The target is a DUF7079 domain-containing protein from Bacteroidota.

Target sequence: MIDHQDIEIRTPVWIALSEFYLDTELTNEDFDRIAAIFQNSGLTLKELKEIDLFEVFTFLQPNLLSIAGAWSGFEEEWLLAHCEKRYRRRKNILHRLNCKFWNIFFYWMRRNCWEQIEKRMSII

Starting minibinder sequence: QRRLSEEEIRIIARLFDEFFEEFVENALELLAQRRKNGPPGPSSEKAIEAFLEAPRPQFLRAFLRLLRALRRR

A model of the two together, with the target as the first chain:
């Protein structure tokens, strides 16, 4: 029951975060839309970054390495199943270490996405 | 900063291998998903080959630095 409510809140956030991992360049209009989704979630910027790092990042990062080449969107049911799997492990110490390890090497590839979101959320 | 014991190094190496295999499994699953939706680009194949052939000692060294930084806390 509690997980159900968390997953409902996260579902639009996971889909929006997945766009950081597409093999396309996001536009200002895209960032406006994504920031609105984040604001409507009621989650803080810190919480959104943690959801990205621990629930999304490790399974989608290979797409930015041109390994998968997806640029039209991830299949939604597949995406949400993998995000939910990582959500359930989000507090596991080994999982968190794995995510932080890979983030050292790869955060730069989505740093601009977070900078664009931060500008929009700090304006209020 | 404390030096790591030989046993600590072995444990860290096993953790690194598990993390590296999980990353590869994620990459392979994305490739399988992508094939159903269209062929990968030529750079995708080269990136996979380069990543799989990357020297593991360089990644292990970075992993040890991360663990040392987290231990300070």
């Amino acid at each position: 029951m509690i997980d159900h409510q968390d997953i409902e809140i996260r579902t639009p956030v996971w889909i929006a975060l997945s766009e950081f991992y597409l093999d396309t360049e996001l536009t200002n209009e895209d960032f406006d839309r994504i920031a609105a989704i984040f604001q409507n979630s009621g989650l803080t910027l810190k919480e959104l970054k943690e959801i990205d790092l621990f629930e999304v990042f490790t399974f989608l990062q290979p797409n930015l390495l041109s390994i998968a080449g997806a640029w039209s969107g991830f299949e939604e049911e597949w995406l949400l199943a993998h995000c939910e799997k990582r959500y359930r492990r989000r507090k596991n110490i080994l999982h968190r270490l794995n995510c932080k390890f890979w983030n050292i090497f790869f955060y730069w590839m989505r740093r601009n996405c977070w900078e664009q979101i931060e500008k929009r959320m700090s304006i209020i | 900063q404390r030096r790591l014991s030989e046993e600590e190094i072995r444990i860290i190496a096993r953790l690194f291998d598990e993390f590296f295999e999980e990353f590869v499994e994620n990459a392979l699953e994305l490739l399988a998903q992508r094939r159903k939706n269209g062929p990968p680009g030529p750079s995708s194949e080269k990136a996979i080959e380069a990543f799989l052939e990357a020297p593991r000692p360089q990644f292990l060294r970075a992993f040890l630095r991360l663990l040392r930084a987290l231990r300070r806390r």

All structures and binding outcomes here are computed predictions, not measurements.

## Candidate 1: L66F

Binder Leu66, in helix 2, rests against target Leu97, Phe101 and Ile104. Does L66F gain affinity?

Result: Yes, predicted affinity improves greatly, and this becomes the working design. Phe66 keeps those neighbours and adds target Lys100. The larger ring probably covers this mostly hydrophobic patch more fully.

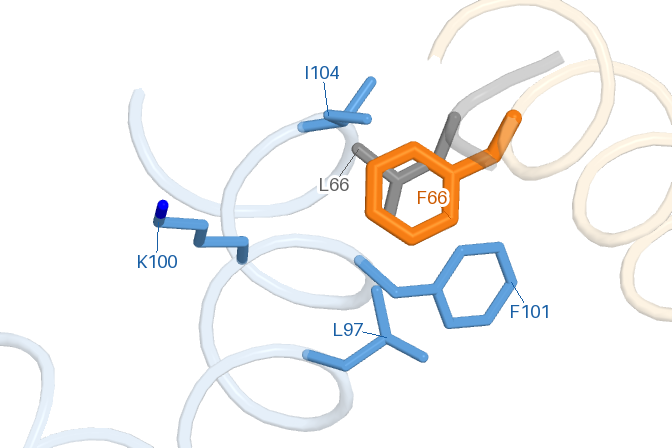
L66F, with the old side chain gray, the new one orange, and target Leu97, Lys100, Phe101 and Ile104 blue. Each close-up shows one of several predicted models, with close polar atoms joined by dashes; the text follows the consensus of the predictions, so the two can differ.

## Candidate 2: F19Y/E29D/L31M/I48L

In binder helix 1, Phe19 touches target Leu97 and Asn98, Glu29 hydrogen-bonds to target Trp78, and Leu31 grazes target Ala68. In helix 2, Ile48 meets target Ile67. Should we worry about F19Y/E29D/L31M/I48L?

Result: Yes, binding is predicted to be far worse, with no reliable bound arrangement. The shorter aspartate may miss Trp78, but any of these conservative-looking changes could be responsible.

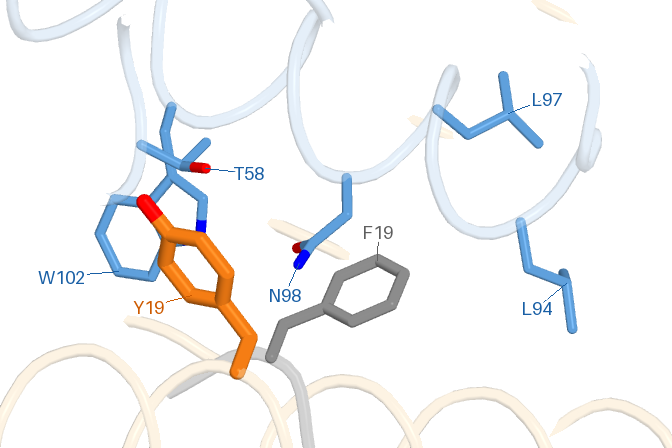
F19Y beside target Leu94, Leu97 and Asn98.

## Candidate 3: F23R/L52F

Binder Phe23, in helix 1, contacts target Gln61, Pro62, Leu65, Trp102 and Phe106. Binder Leu52, in helix 2, skims target Leu65 and Ile67. How does F23R/L52F affect affinity?

Result: It probably raises it, and both changes join the working design. Arg23 hydrogen-bonds to Gln61 while staying against Pro62 and Trp102, and Phe52 reaches target Pro62, Leu65 and Ser66. Elsewhere, binder Glu22 gains a salt bridge to target Lys85, though binder Asn26 loses its hydrogen bonds. The benefit could come from the new polar contacts, fuller packing or both.

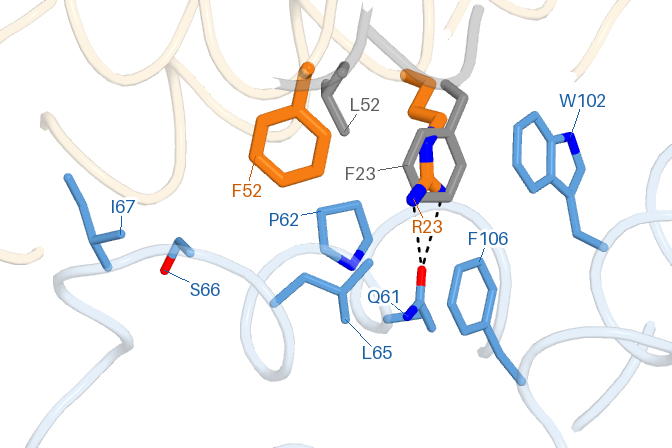
F23R/L52F among target Gln61, Pro62, Leu65, Ser66 and Trp102.

## Candidate 4: L30N/F52L

Binder Leu30, in helix 1, nestles among target Pro62, Asn63, Phe74 and Trp78, while binder Phe52 covers target Pro62, Leu65 and Ser66. Is L30N/F52L an improvement?

Result: No, predicted affinity falls sharply, and no convincing complex emerges. Polar asparagine may suit the largely hydrophobic site poorly, though removing the ring at 52 could also matter.

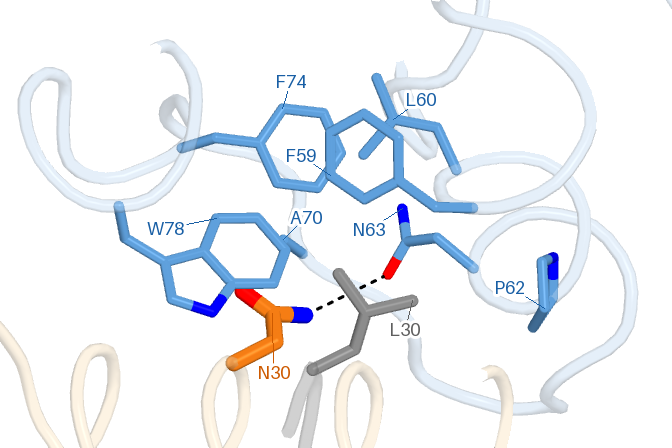
L30N near target Pro62, Asn63, Phe74 and Trp78.

## Candidate 5: R34M/A62V

Binder Arg34, in helix 1, hydrogen-bonds to the backbone of target Ala68. Binder Ala62, in helix 2, touches target Phe101. Might R34M/A62V wreck binding?

Result: Yes, binding is expected to worsen greatly, and the binder cannot be placed with confidence. Methionine cannot donate that hydrogen bond, and branched valine suits helices less than alanine, so either could contribute.

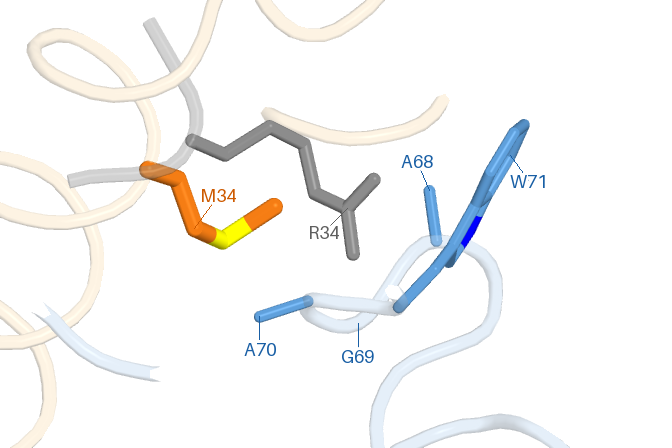
R34M beside target Ala68, Gly69, Ala70 and Trp71.

## Candidate 6: A54G

Binder Ala54, in helix 2, makes no consistent contact with the target. What does A54G do to affinity?

Result: It probably lowers it substantially, leaving no dependable binding mode. Contacts do not explain this. Glycine's flexibility may destabilize the helix that positions other interface residues.

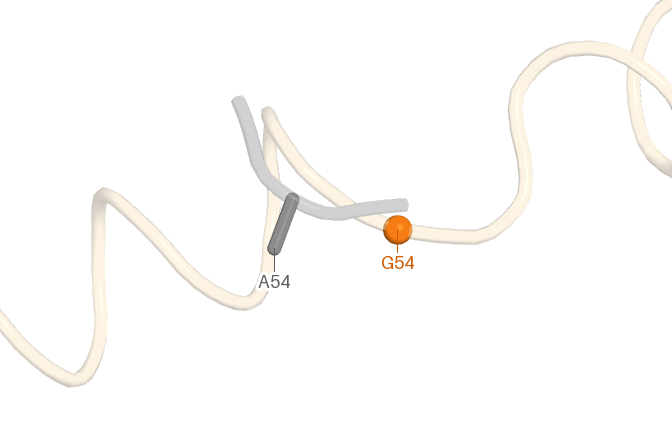
A54G, with no target residue close enough to be drawn.

## Candidate 7: R23A/L30H/S43G/F51N

Binder Arg23 hydrogen-bonds to target Gln61, and binder Leu30 lies against target Phe74 and Trp78. Ser43 in the binder's loop touches target Ile67, and Phe51 in helix 2 meets target Leu65. Does R23A/L30H/S43G/F51N increase affinity?

Result: No, modelled binding is far worse, with no trustworthy placement. Losing a hydrogen bond while making hydrophobic positions polar plausibly hurts, but the effects cannot be separated.

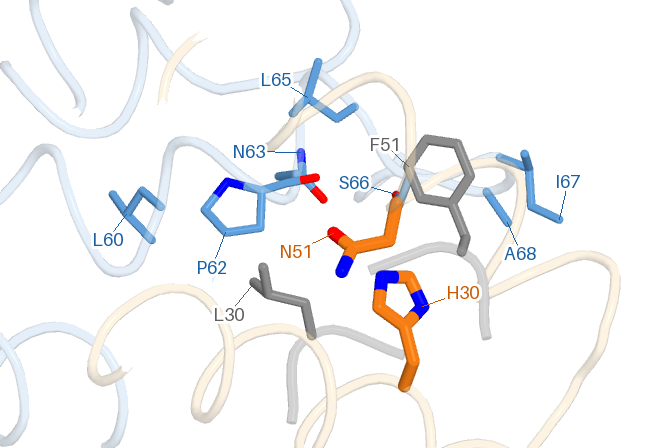
L30H/F51N laid onto the earlier design's pose, near target Pro62, Asn63, Leu65 and Ile67.

## Candidate 8: R34K/K36R/P39V/I48R

Late in binder helix 1, Arg34 bonds to the backbone of target Ala68, and Lys36 forms a salt bridge with target Glu75. Binder loop residue Pro39 has no lasting partner, while binder Ile48 touches target Ile67. Is R34K/K36R/P39V/I48R cause for concern?

Result: No, it is predicted to enhance binding, and all four changes enter the working design. Lys34 forms a salt bridge with target Asp23, hydrogen-bonds to target Asn63 and the Gly69 backbone, and leans on target Trp71. Arg36 keeps the Glu75 bridge, Val39 reaches target Gly69, and Arg48 makes no steady contact. The Lys34 network is a plausible explanation, although that change is never tested alone.

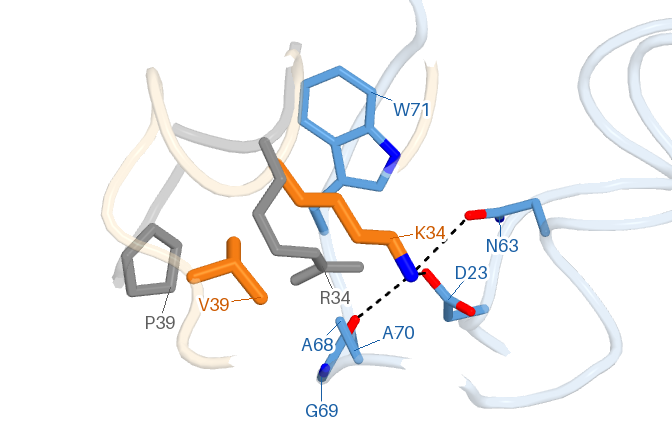
R34K/P39V with target Asp23, Asn63, Gly69 and Trp71.

## Candidate 9: L30I/F51Y

Binder Leu30 now touches target Leu60, Asn63, Phe74 and Trp78, and binder Phe51 meets target Ile67. How does affinity respond to L30I/F51Y?

Result: It probably stays about the same, so the working design stands. Both new side chains keep the old partners, presumably because they preserve the aliphatic and aromatic character of these positions.

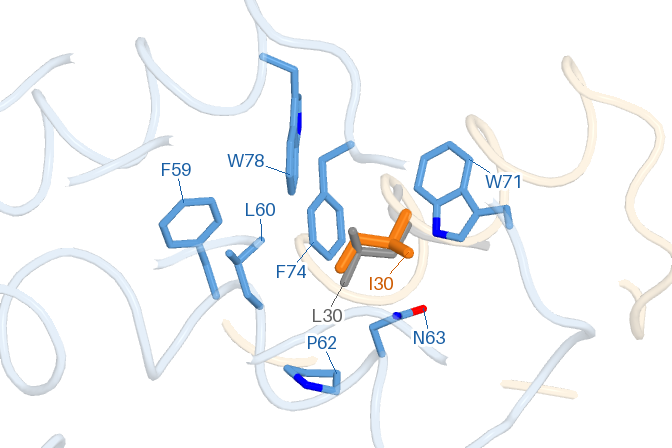
L30I among target Leu60, Asn63, Phe74 and Trp78.

## Candidate 10: F19W/L70F

Binder Phe19 contacts target Leu94, His95 and Asn98, while binder Leu70, in helix 2, just brushes target Leu97. Does F19W/L70F tighten binding?

Result: No, it reduces predicted affinity. Trp19 trades His95 for Leu97, which Phe70 also contacts. The bulkier rings may fit this surface less well, but the contacts offer no clear cause.

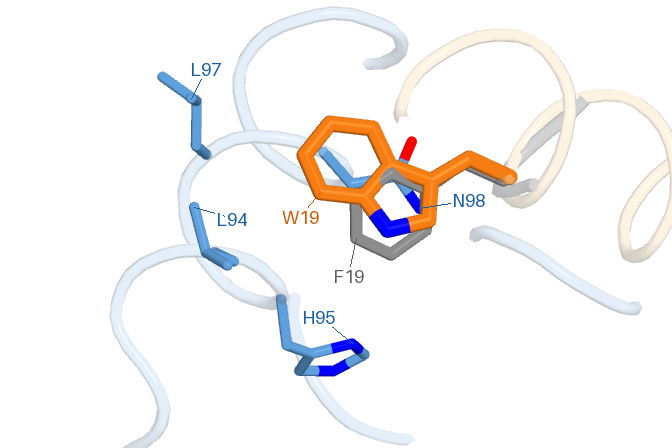
F19W beside target Leu94, His95, Leu97 and Asn98.

## Candidate 11: L30I

Return to binder Leu30, surrounded by target Leu60, Asn63, Phe74 and Trp78. Should we fear L30I on its own?

Result: No, predicted binding is essentially unchanged, and leucine stays. Ile30 keeps the same neighbours, suggesting that either branched hydrophobic shape fits. Binder Glu29 gains hydrogen bonds to target Trp78 and His82 without evident benefit.

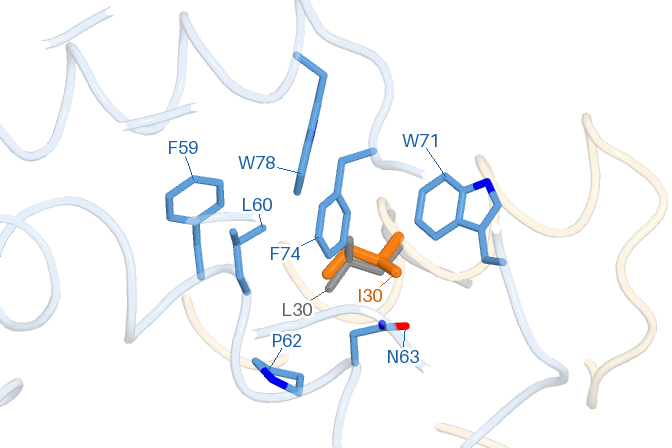
L30I with target Leu60, Asn63, Phe74 and Trp78.

## Candidate 12: F51Y

Binder Phe51 rests on target Ile67. How does F51Y alone alter affinity?

Result: It probably leaves it about unchanged, and phenylalanine stays. Tyr51 also touches Ile67, so the ring seems to do the work, with the hydroxyl adding little.

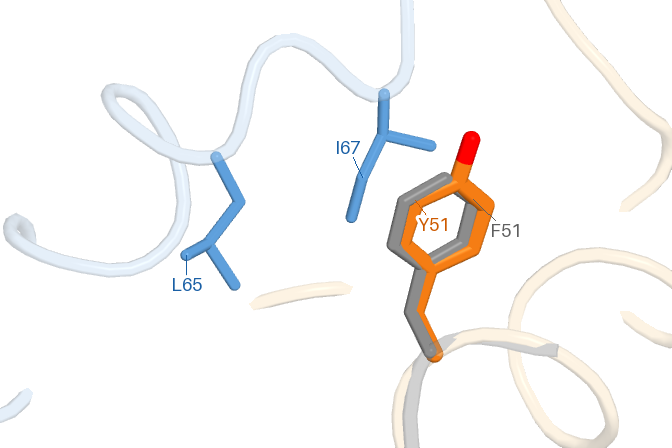
F51Y near target Leu65 and Ile67.

## Candidate 13: F20L/L30E/N37R/F66Y

In binder helix 1, Phe20 touches target Trp102, Leu30 sits by target Phe74 and Trp78, and Asn37 meets target Trp71. Binder Phe66 covers the patch around target Phe101. Does F20L/L30E/N37R/F66Y bring a gain in affinity?

Result: No, computed binding is far worse, and no credible complex forms. Burying glutamate's charge at position 30 is a likely cost, though the other changes may share the blame.

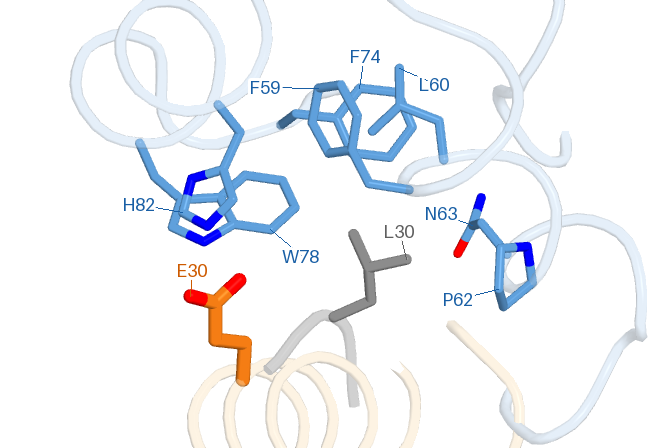
L30E laid onto the earlier design's pose, among target Leu60, Asn63, Phe74 and Trp78.

## Candidate 14: N37D

Binder Asn37 lies against target Trp71. Should we expect N37D to spoil binding?

Result: No, it seems to leave predicted binding alone, and it is not adopted. Asp37 hydrogen-bonds to Trp71, and binder Glu29 to target Trp78 and His82. These bonds may only repay the cost of displacing water.

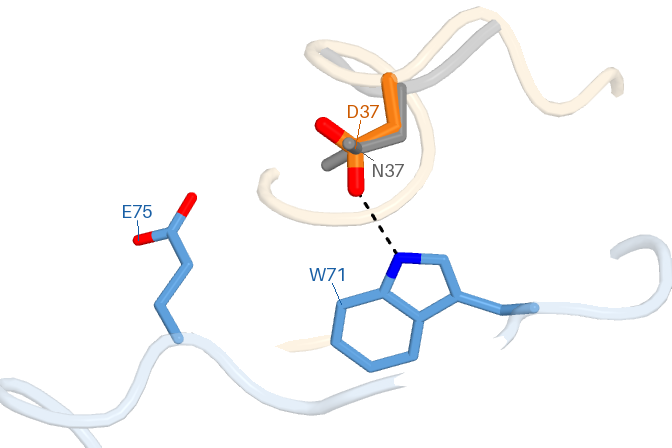
N37D beside target Trp71 and Glu75.

## Candidate 15: L15M/F20W/E22R/F59L

In binder helix 1, Leu15 touches target Leu94, Phe20 meets target Trp102, and Glu22 forms salt bridges with target Lys85, Arg86 and Arg89. Binder Phe59, in helix 2, contacts target Trp102 and Phe105. Which way does L15M/F20W/E22R/F59L move affinity?

Result: It probably lowers it greatly. The hydrophobic replacements keep their partners, but Arg22 loses the salt bridges and brings positive charge near Arg89. Charge reversal is therefore the leading suspect, though it is not isolated.

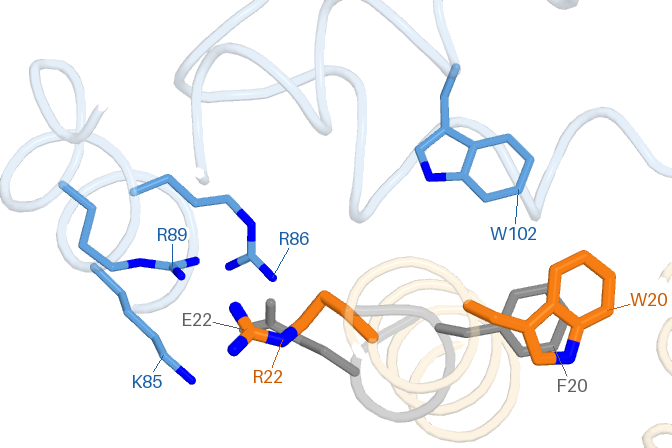
E22R/F20W with target Lys85, Arg86, Arg89 and Trp102.

## Candidate 16: A47E/F51Y

In binder helix 2, Ala47 lightly touches target Ile67, and Phe51 sits against it. Does A47E/F51Y improve affinity?

Result: No, predicted affinity drops. Glu47 only grazes target Ser66, Tyr51 scarcely reaches Ile67, and binder Phe52 loses contact with target Leu65 and Ile67. Since F51Y alone is neutral, A47E probably disturbs this packing, by itself or together with the tyrosine.

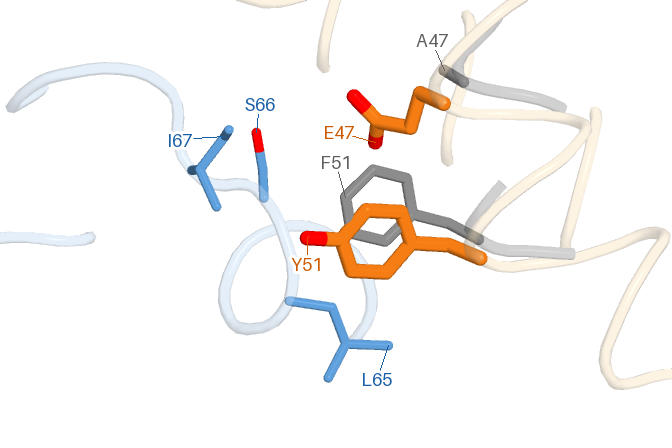
A47E/F51Y near target Leu65, Ser66 and Ile67.

## Candidate 17: Q33E/F63S

Binder Gln33, in helix 1, contacts target Trp71, Glu75 and Trp78 and hydrogen-bonds to the Glu75 backbone. Binder Phe63, in helix 2, touches target Phe101. Should Q33E/F63S worry us?

Result: Yes, binding is predicted to become much weaker. Glu33 loses the backbone bond and sits near the similarly charged Glu75. Ser63 still touches Phe101, but binder Leu15 and Phe19 lose target Leu94. Repulsion and reduced hydrophobic surface may both contribute.

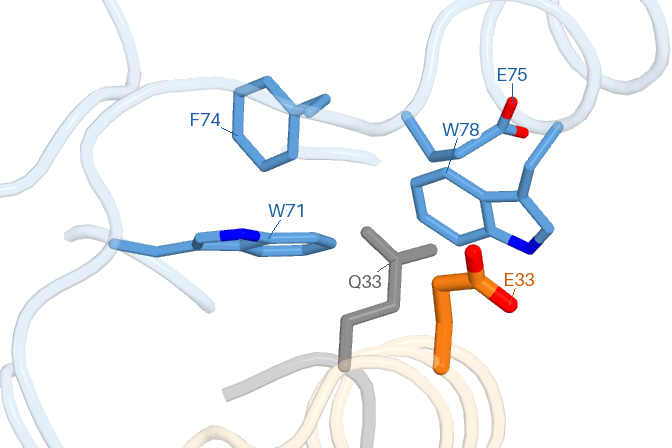
Q33E among target Trp71, Phe74, Glu75 and Trp78.

## What the target wants

The best design is candidate 8, which carries F23R/R34K/K36R/P39V/I48R/L52F/L66F. It is predicted to bind far better than the start, with a confidently modelled interface.

Final sequence: QRRLSEEEIRIIARLFDEFFEERVENALELLAQKRRNGVPGPSSEKAREAFFEAPRPQFLRAFLRFLRALRRR

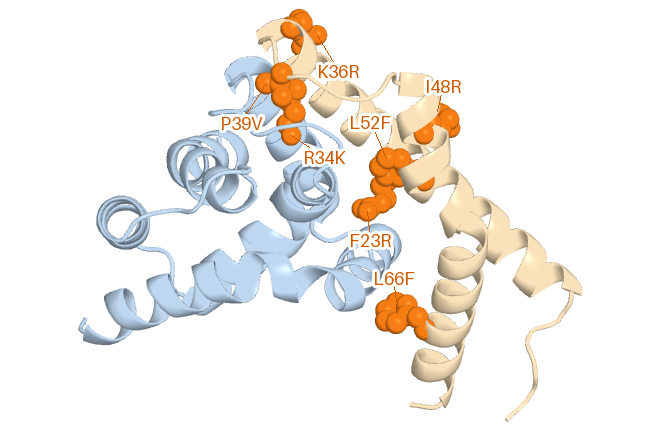
The final complex, with the target pale blue, the binder pale orange and side chains that differ from the start as orange spheres.

The predictions favor broad hydrophobic coverage of the target surface from Leu94 to Phe105, supplied by binder Leu15, Phe19, Phe20, Phe59, Phe63 and Phe66. Phenylalanine at 66 is the only gain traced to a single change. Binder position 30 accepts leucine or isoleucine against target Phe74 and Trp78, while aromatic rings at binder positions 51 and 52 cover target Leu65 and Ile67.

Around these patches, the favored designs match polar partners: binder Glu22 with target Lys85, Arg86 and Arg89; binder Arg23 with target Gln61; binder Lys34 with target Asp23; and binder Arg36 and neutral Gln33 with target Glu75.

The predictions argue against glycine at binder position 54, even though it lies outside the interface. Less certainly, because these changes come in groups, they discourage polar or charged side chains at binder position 30, positive charge at 22, negative charge at 33 or 47, and extra bulk at 19 and 70 together.